The target is a WXG100 family type VII secretion target from Nocardia, possibly a single domain of the full protein. Its binding site runs along two helices and the loop that joins them, combining a long hydrophobic strip with scattered polar and charged side chains.

Target sequence: MGDELSISPEKVRAAATRLVSLQATLTAAARDIDTKNTSLYDGWTGSAAESMKQIWQRDFGEMKTFIDELTGLAENLTTVADQVEATDTANSNAITQIQAPGNERDA

Starting design, an 88-residue minibinder: MLEKIFDKLLKNSKFDDEDDKDFDEDKFKSVDDLFKHFKKLWLKMIKNKEDIPPDDFEKKEKKFKKNIKAYGVFRDVLKKALKEIKKI

Predicted complex (target, then binder):
């Protein structure tokens, strides 16, 4: 249903660009949360405060992991776009060979 | 798969005791759910008479509300990222 039969390098690059933009926004939001949580717990002691700090540290770690995976996905999409462009070039060469006069000009 | 990582993120945010299972797997589903989660932890600290900061309770509540807003921004952008991935 959402499968365009031809994989367009431009479409893939647009998706990668959009993911990079979203990743930058997520990074800024995660940093903002970290700053606010650090300020919230400042001067706050006790076992409950330690529990909340540990929960946040785990949540922040998971956010970082997701953001890192998103970065990797954007890099993978760029690689796929490069591979599709290389394949399209090979297919274009094959079509040219079919309609070309053959290999007589092999020199 | 990023959906799998997203599910893991929601799962790993569960509080380590078993007395409140209703926020277990969907902790970051909405800003309201996140707010309820932190509010429950806050009330637990008051109930247990843990060292309540001598600072103004209203000051801490204001900071908490700002944290919830920041989580909401993160959650909204995360949903957009998952939508874009599904389109691909």
């Amino acid at each position: 249903m959402g499968d365009e039969l031809s994989i367009s390098p431009e479409k893939v690059r647009a998706a990668a660009t959009r993911l990079v933009s979203l990743q930058a926004t997520l990074t800024a939001a995660a940093r903002d949360i970290d700053t606010k949580n650090t300020s919230l717990y400042d001067g706050w002691t006790g076992s409950a405060a330690e529990s909340m700090k540990q929960i946040w540290q785990r949540d922040f770690g998971e956010m970082k992991t997701f953001i890192d995976e998103l970065t990797g996905l954007a890099e993978n999409l760029t690689t796929v776009a490069d591979q599709v462009e290389a394949t399209d070039t090979a297919n274009s060469n094959a079509i040219t060979q079919i309609q070309a006069p053959g290999n007589e000009r092999d020199a | 798969m990023l959906e799998k990582i997203f599910d893991k993120l929601l799962k790993n945010s569960k509080f380590d005791d078993e007395d409140d299972k209703d926020f277990d797997e969907d902790k970051f589903k909405s800003v309201d759910d996140l707010f309820k989660h932190f509010k429950k932890l806050w009330l637990k600290m008051i109930k247990n008479k843990e060292d309540i900061p001598p600072d103004d309770f209203e000051k801490k509540e204001k900071k908490f509300k700002k944290n919830i807003k920041a989580y909401g921004v993160f959650r909204d952008v995360l949903k957009k990222a998952l939508k874009e991935i599904k389109k691909i």

No binder described here has been made or tested, and all structures and binding effects are computed. Each round edits the binder's template, the best design up to that point.

## Round 1: positions 73 and 74

Provided Val73 to Leu and Phe74 to Met are present, the binder's hold is predicted to loosen. In the template, Val73 only grazes the target's Ala29, whereas Phe74 lies against Leu26, Ala29, Ala30, Ile33 and Met63. The variant cannot be placed reliably, so its contacts are unknown, but losing that broad ring is a plausible cause. The template stands.

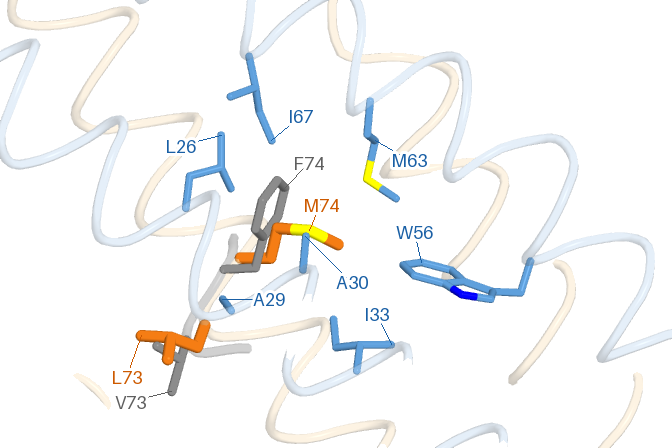
Phe74 to Met and Val73 to Leu near target Leu26, Ala29 and Ile33, with old side chains gray, new ones orange and target residues blue. Each close-up shows one of several predicted models, with close polar atoms joined by dashes; the discussion ignores those that don't recur across predictions.

## Round 2: positions 45 and 67

Once Met45 to Ala and Asn67 to Ile are introduced, binding is expected to increase greatly. Ala45, in the binder's second helix, keeps the target's Trp44 but releases Ala48 and Met52. Ile67, in the third helix, trades a hydrogen bond to the target's Asn37 for packing against Lys36, Asn37 and Leu40. Added hydrophobic burial and reduced crowding may both contribute, and both edits enter the template.

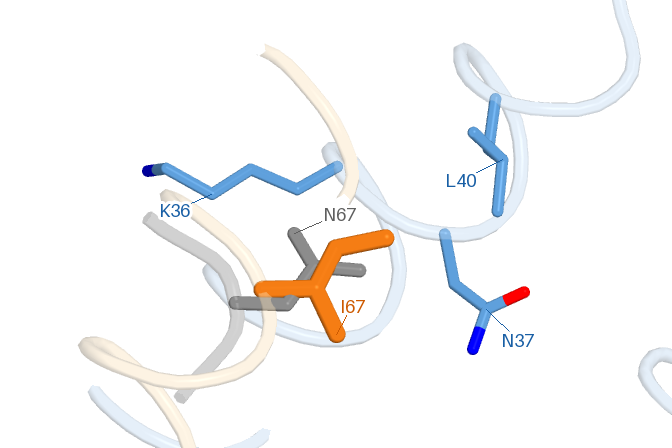
Asn67 to Ile beside target Lys36, Asn37 and Leu40.

## Round 3: position 51

In the Asp51 to Asn variant, the predicted interaction is preserved. The binder's loop aspartate skims the target's Trp44, Thr45 and Gly46, while asparagine rests on Thr45. The charge seems unimportant here, and the template keeps Asp51.

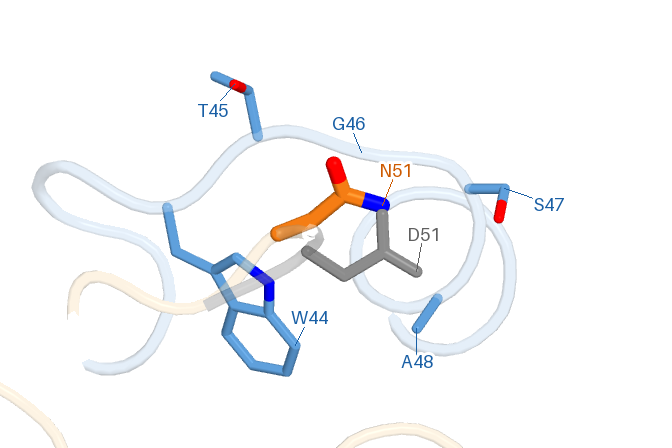
Asp51 to Asn beside the target's Trp44, Thr45 and Gly46.

## Round 4: positions 15 and 38

With Phe15 to Glu and Phe38 to Ala, the modelled grip holds. Neither residue at loop position 15 makes lasting contact. Phe38 meets the target's Met52, whereas alanine only brushes Ile55 and Asp59. New contacts with the target's Leu19 and Leu22 may compensate. Neither edit is retained.

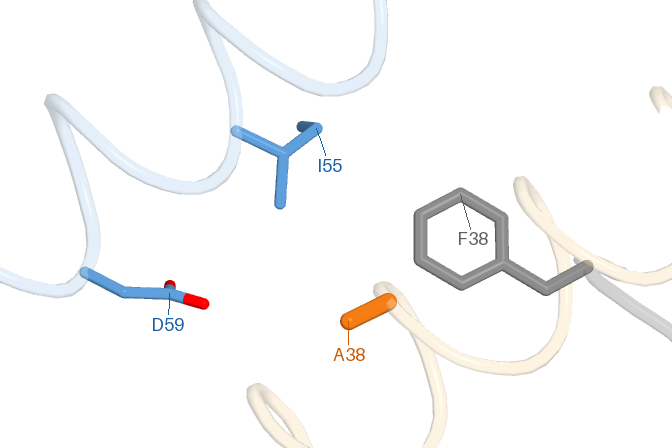
Phe38 to Ala near target Ile55 and Asp59, with the old binder overlaid on the new pose.

## Round 5: position 41

Once Leu41 becomes Arg, binding is expected to rise above the template's. Leucine, in the second helix, contacts the target's Ser51, Met52 and Ile55. Arginine keeps all three, reaches Ala48 and hydrogen-bonds to Ser51, so its long stem and polar tip appear to suit this mixed surface. The binder's Lys63 also gains a salt bridge to the target's Asp42. Arg41 joins the template.

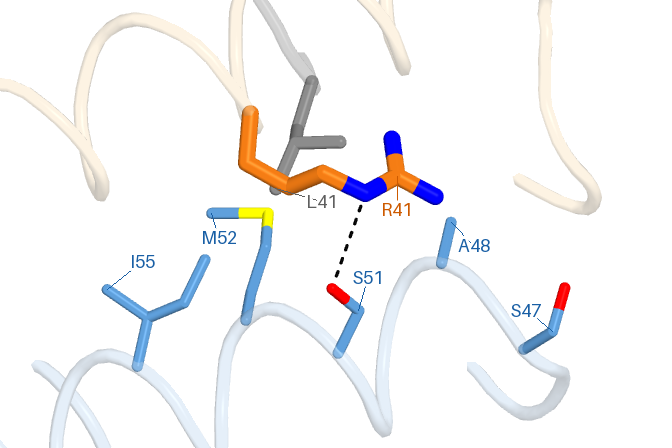
Leu41 to Arg among target Ala48, Ser51, Met52 and Ile55.

## Round 6: positions 41 and 77

In the variant with Arg41 to Lys and Val77 to Thr, the predicted interaction weakens. Lysine retains only the target's Ile55 and loses the Ser51 hydrogen bond, suggesting that charge alone is insufficient. Thr77 adds the target's Leu22 to valine's Thr25 and Leu26, but brings a hydroxyl into largely nonpolar surroundings. Both edits are dropped.

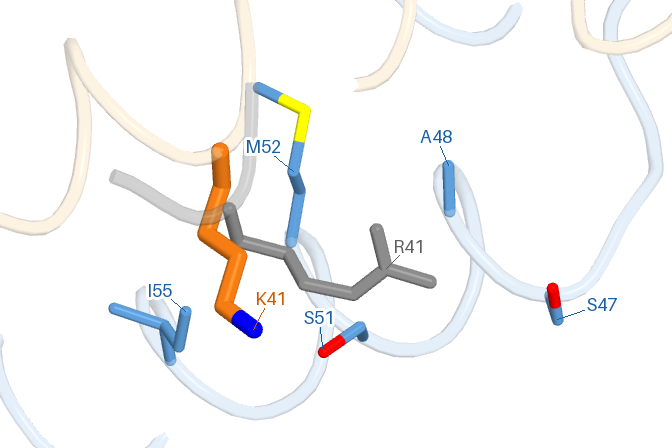
Arg41 to Lys near target Ser51, Met52 and Ile55.

## Round 7: positions 41 and 63

Provided Arg41 to Met and Lys63 to His are present, the hold is predicted to slacken. Met41 touches only the target's Met52. His63 stays against the target's Ser39 and Leu40, but its backbone hydrogen bond moves from Ser39 to Lys36 and the Asp42 salt bridge disappears. Either loss could matter, and the template is unchanged.

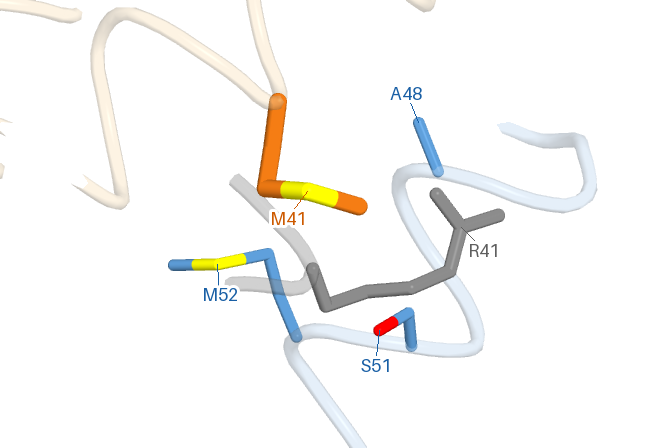
Arg41 to Met near target Ala48, Ser51 and Met52, with the old binder superposed on the new pose.

## Round 8: position 66

Once Lys66 is changed to Tyr, binding is expected to fall sharply. Both side chains lie against the target's Lys36, so local contacts do not explain the drop. Farther away, the binder's Leu34 loses the target's Glu62 and Phe38 loses Asn37 and Met52, hinting that the ring disturbs how the helices sit. Lys66 stays.

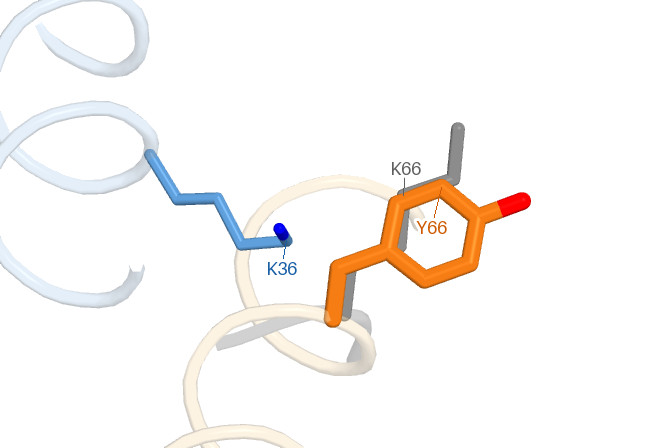
Lys66 to Tyr next to target Lys36.

## Round 9: positions 41 and 85

In the variant with Arg41 to Tyr and Ile85 to Met, the modelled interaction is weaker. Tyrosine covers the target's Ser51 and Met52 but gives up Ala48, Ile55 and the hydrogen bond. Met85, late in the third helix, meets the target's Leu70 and Leu73 as isoleucine does, making position 41 the likelier cause. Neither edit is kept.

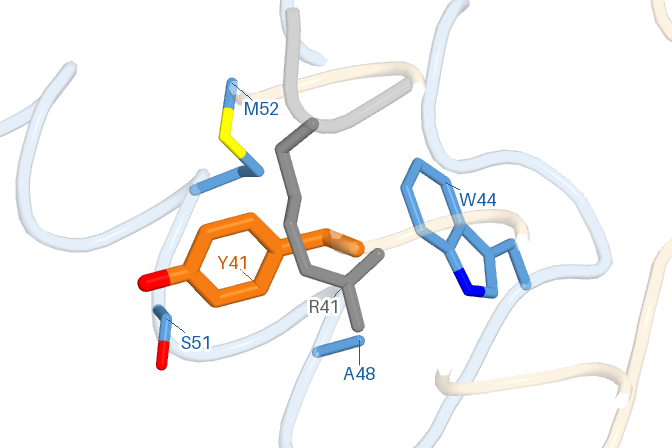
Arg41 to Tyr near target Ala48, Ser51 and Met52, with the old binder laid over the new pose.

## Round 10: positions 45 and 84

With Ala45 to Gln and Glu84 to Arg, the hold is predicted to loosen considerably. Gln45 leaves the target's Trp44 for Ala48, which the binder's Arg41 no longer reaches. Arg84 replaces a salt bridge to the target's Arg18 with a like charge, probably turning attraction into repulsion. The template remains.

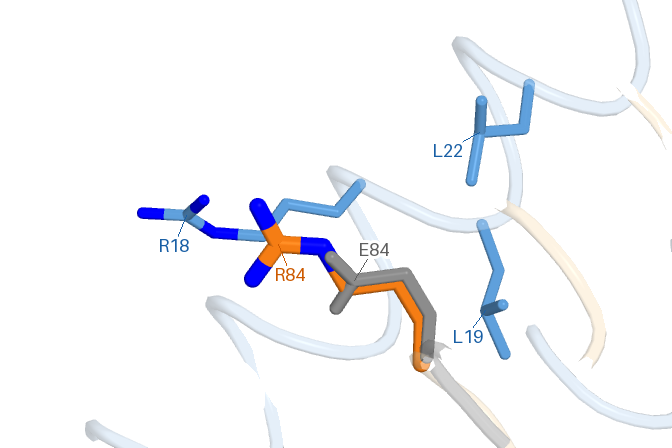
Glu84 to Arg beside target Arg18, Leu19 and Leu22.

## Round 11: positions 63 and 74

Once Lys63 to Glu and Phe74 to Asn are made, binding is expected to decrease steeply. Glu63 keeps only the target's Leu40, losing the Ser39 hydrogen bond and the salt bridge to Asp42, whose charge it now shares. The small, polar Asn74 loses the target's Ala29 and Ala30. Both changes plausibly cost binding, the binder shifts position, and the pair is discarded.

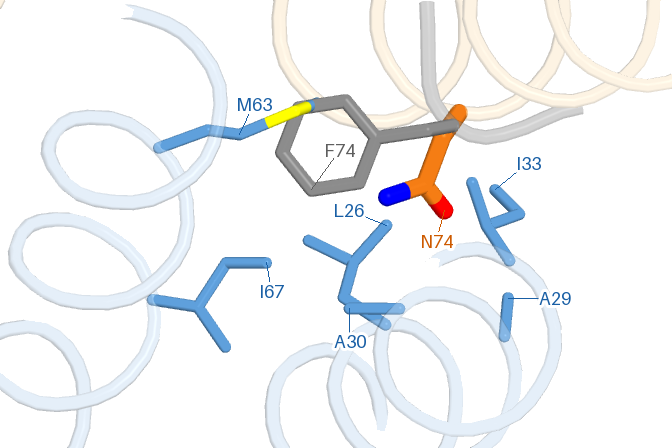
Phe74 to Asn among target Leu26, Ala29, Ala30 and Met63.

## Round 12: positions 6 and 85

In the variant with Phe6 to Leu and Ile85 to Met, the computed interaction is maintained. Position 6, in the first helix, has no persistent contact either way. Met85 adds the target's Phe66 to Leu70 and Leu73, so this patch seems to accept either hydrophobic residue. The template is left as it is.

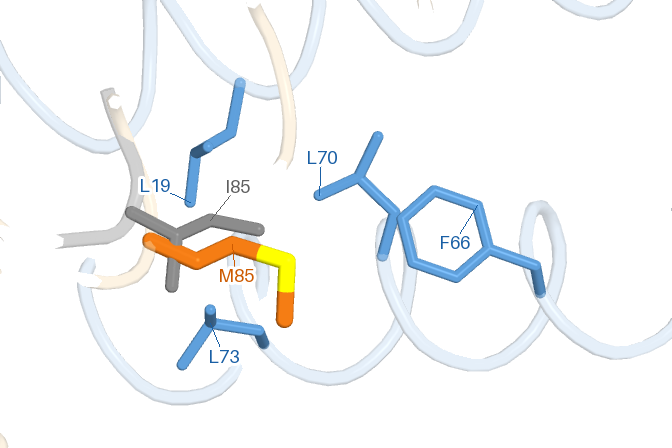
Ile85 to Met near target Phe66, Leu70 and Leu73.

## Round 13: positions 70 and 78

Provided Ala70 to Trp and Leu78 to Ile are present, the predicted hold loosens greatly. Ala70 sits against the target's Ile33, but tryptophan finds no stable partner and the binder moves, suggesting too little room. Ile78 adds the target's Leu26 and Ile67 to leucine's Phe66 contact. Neither edit is carried forward.

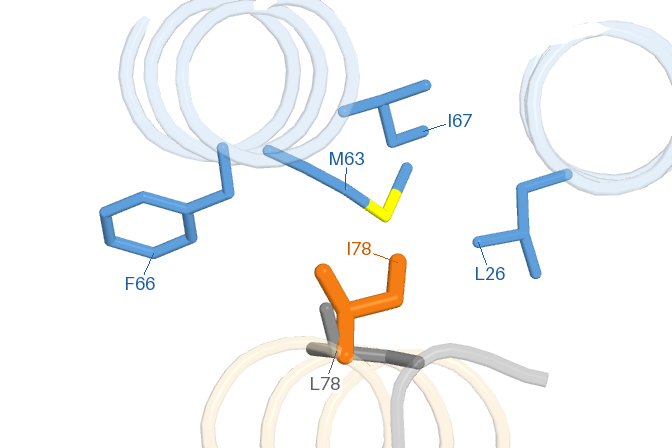
Leu78 to Ile among target Leu26, Phe66 and Ile67.

## Round 14: positions 30 and 78

Once Ser30 to Met and Leu78 to Phe are introduced, binding is expected to increase. Neither serine nor methionine at position 30 engages the target consistently. Phe78 spans the target's Leu26 and Phe66, and the binder's Ala81 gains Leu70. Fuller packing between the target's helices is the likely benefit, though the edits are not separated. Both enter the template.

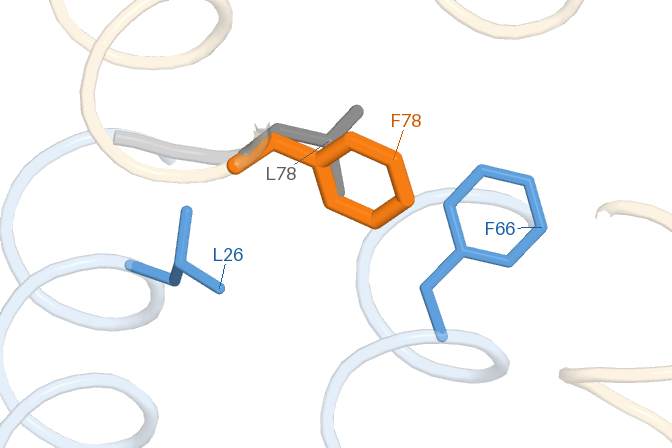
Leu78 to Phe beside target Leu26 and Phe66.

## Round 15: position 37

In the His37 to Asn variant, the predicted interaction is essentially unchanged. The binder's histidine leans on the target's Ile55, which asparagine scarcely reaches, so this contact probably contributes little. His37 stays.

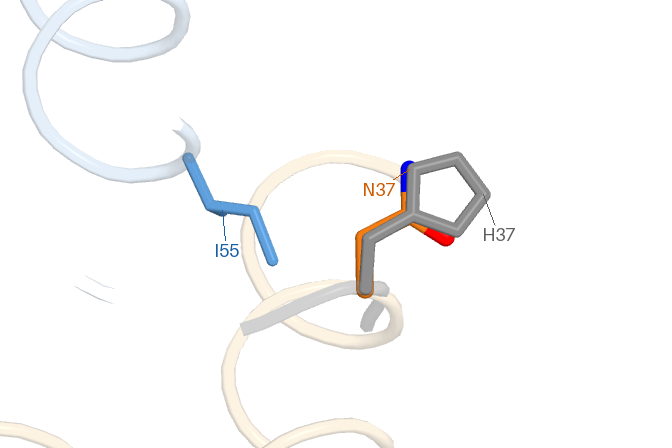
His37 to Asn near target Ile55.

## Round 16: positions 45 and 71

With Ala45 to Leu and Tyr71 to Glu, the modelled grip loosens. Leu45 extends from the target's Trp44 to Ala48 and Met52, but the binder's Arg41 and Glu50 both lose Ala48, consistent with crowding. Tyr71 contacts the target's Ile33, Trp56 and Met63 and hydrogen-bonds to Asp59, whereas glutamate merely grazes Ile33. Both edits are set aside.

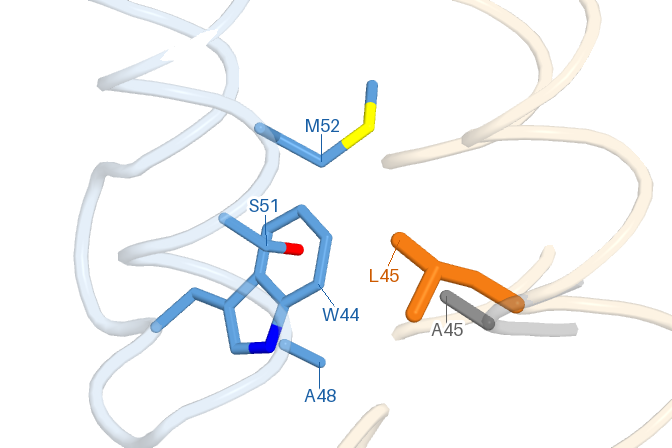
Ala45 to Leu beside target Trp44, Ala48 and Met52.

## Round 17: position 63

Once Lys63 becomes Gln, binding is expected to stay level with the template's. Glutamine loses the salt bridge to the target's Asp42 but keeps the Ser39 backbone hydrogen bond and Leu40 contact. The bridge therefore seems dispensable, while that hydrogen bond, absent with histidine and glutamate, may matter more. Lys63 is retained.

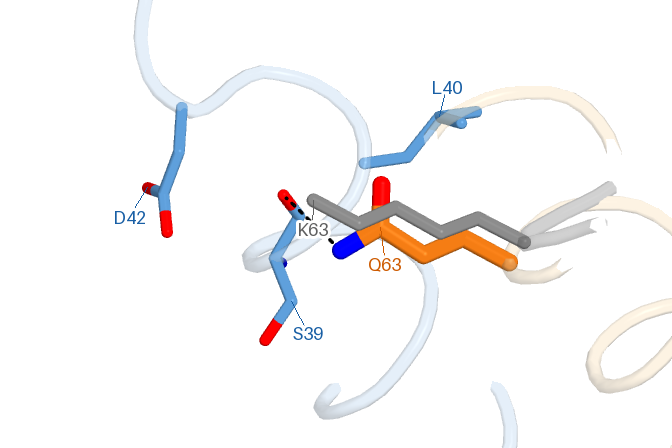
Lys63 to Gln near target Ser39, Leu40 and Asp42.

## The resulting design

The best design is the template from round 14, carrying Ser30 to Met, Leu41 to Arg, Met45 to Ala, Asn67 to Ile and Leu78 to Phe. It is predicted to bind far better than the start, through a confidently modelled interface.

Final sequence: MLEKIFDKLLKNSKFDDEDDKDFDEDKFKMVDDLFKHFKKRWLKAIKNKEDIPPDDFEKKEKKFKKIIKAYGVFRDVFKKALKEIKKI

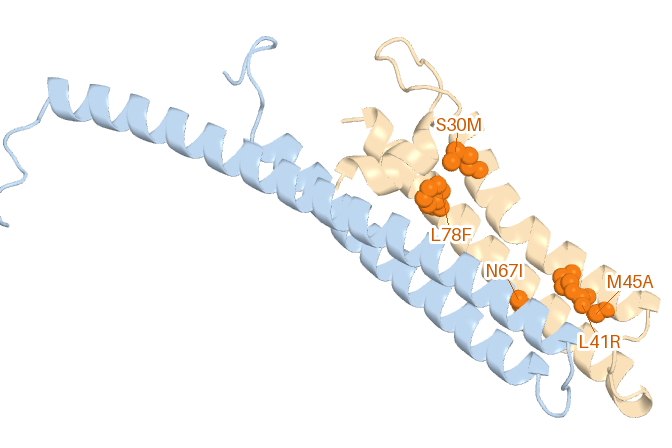
The final complex, with the target pale blue, the binder pale orange and side chains that differ from the start as orange spheres.

## What the target wants

The predictions favor a binder whose third helix lays Ile67, Tyr71, Phe74 and Phe78 along the target's hydrophobic strip, from Leu40 past Ile33 and Met63 to Leu26 and Phe66. Isoleucine or methionine serves at binder position 85. In the second helix, they favor arginine at 41, which both packs and hydrogen-bonds to the target's Ser51. Polar contacts complete the interface, with lysine or glutamine at 63 bonding to the target's Ser39 backbone and glutamate at 84 facing its Arg18.

The same predictions argue against tyrosine at binder position 66. Less certainly, because these edits come in pairs, they disfavor enlarging the alanines at 45 and 70, removing the rings at 71 and 74, replacing Arg41, and placing like charges opposite the target's Arg18 or Asp42.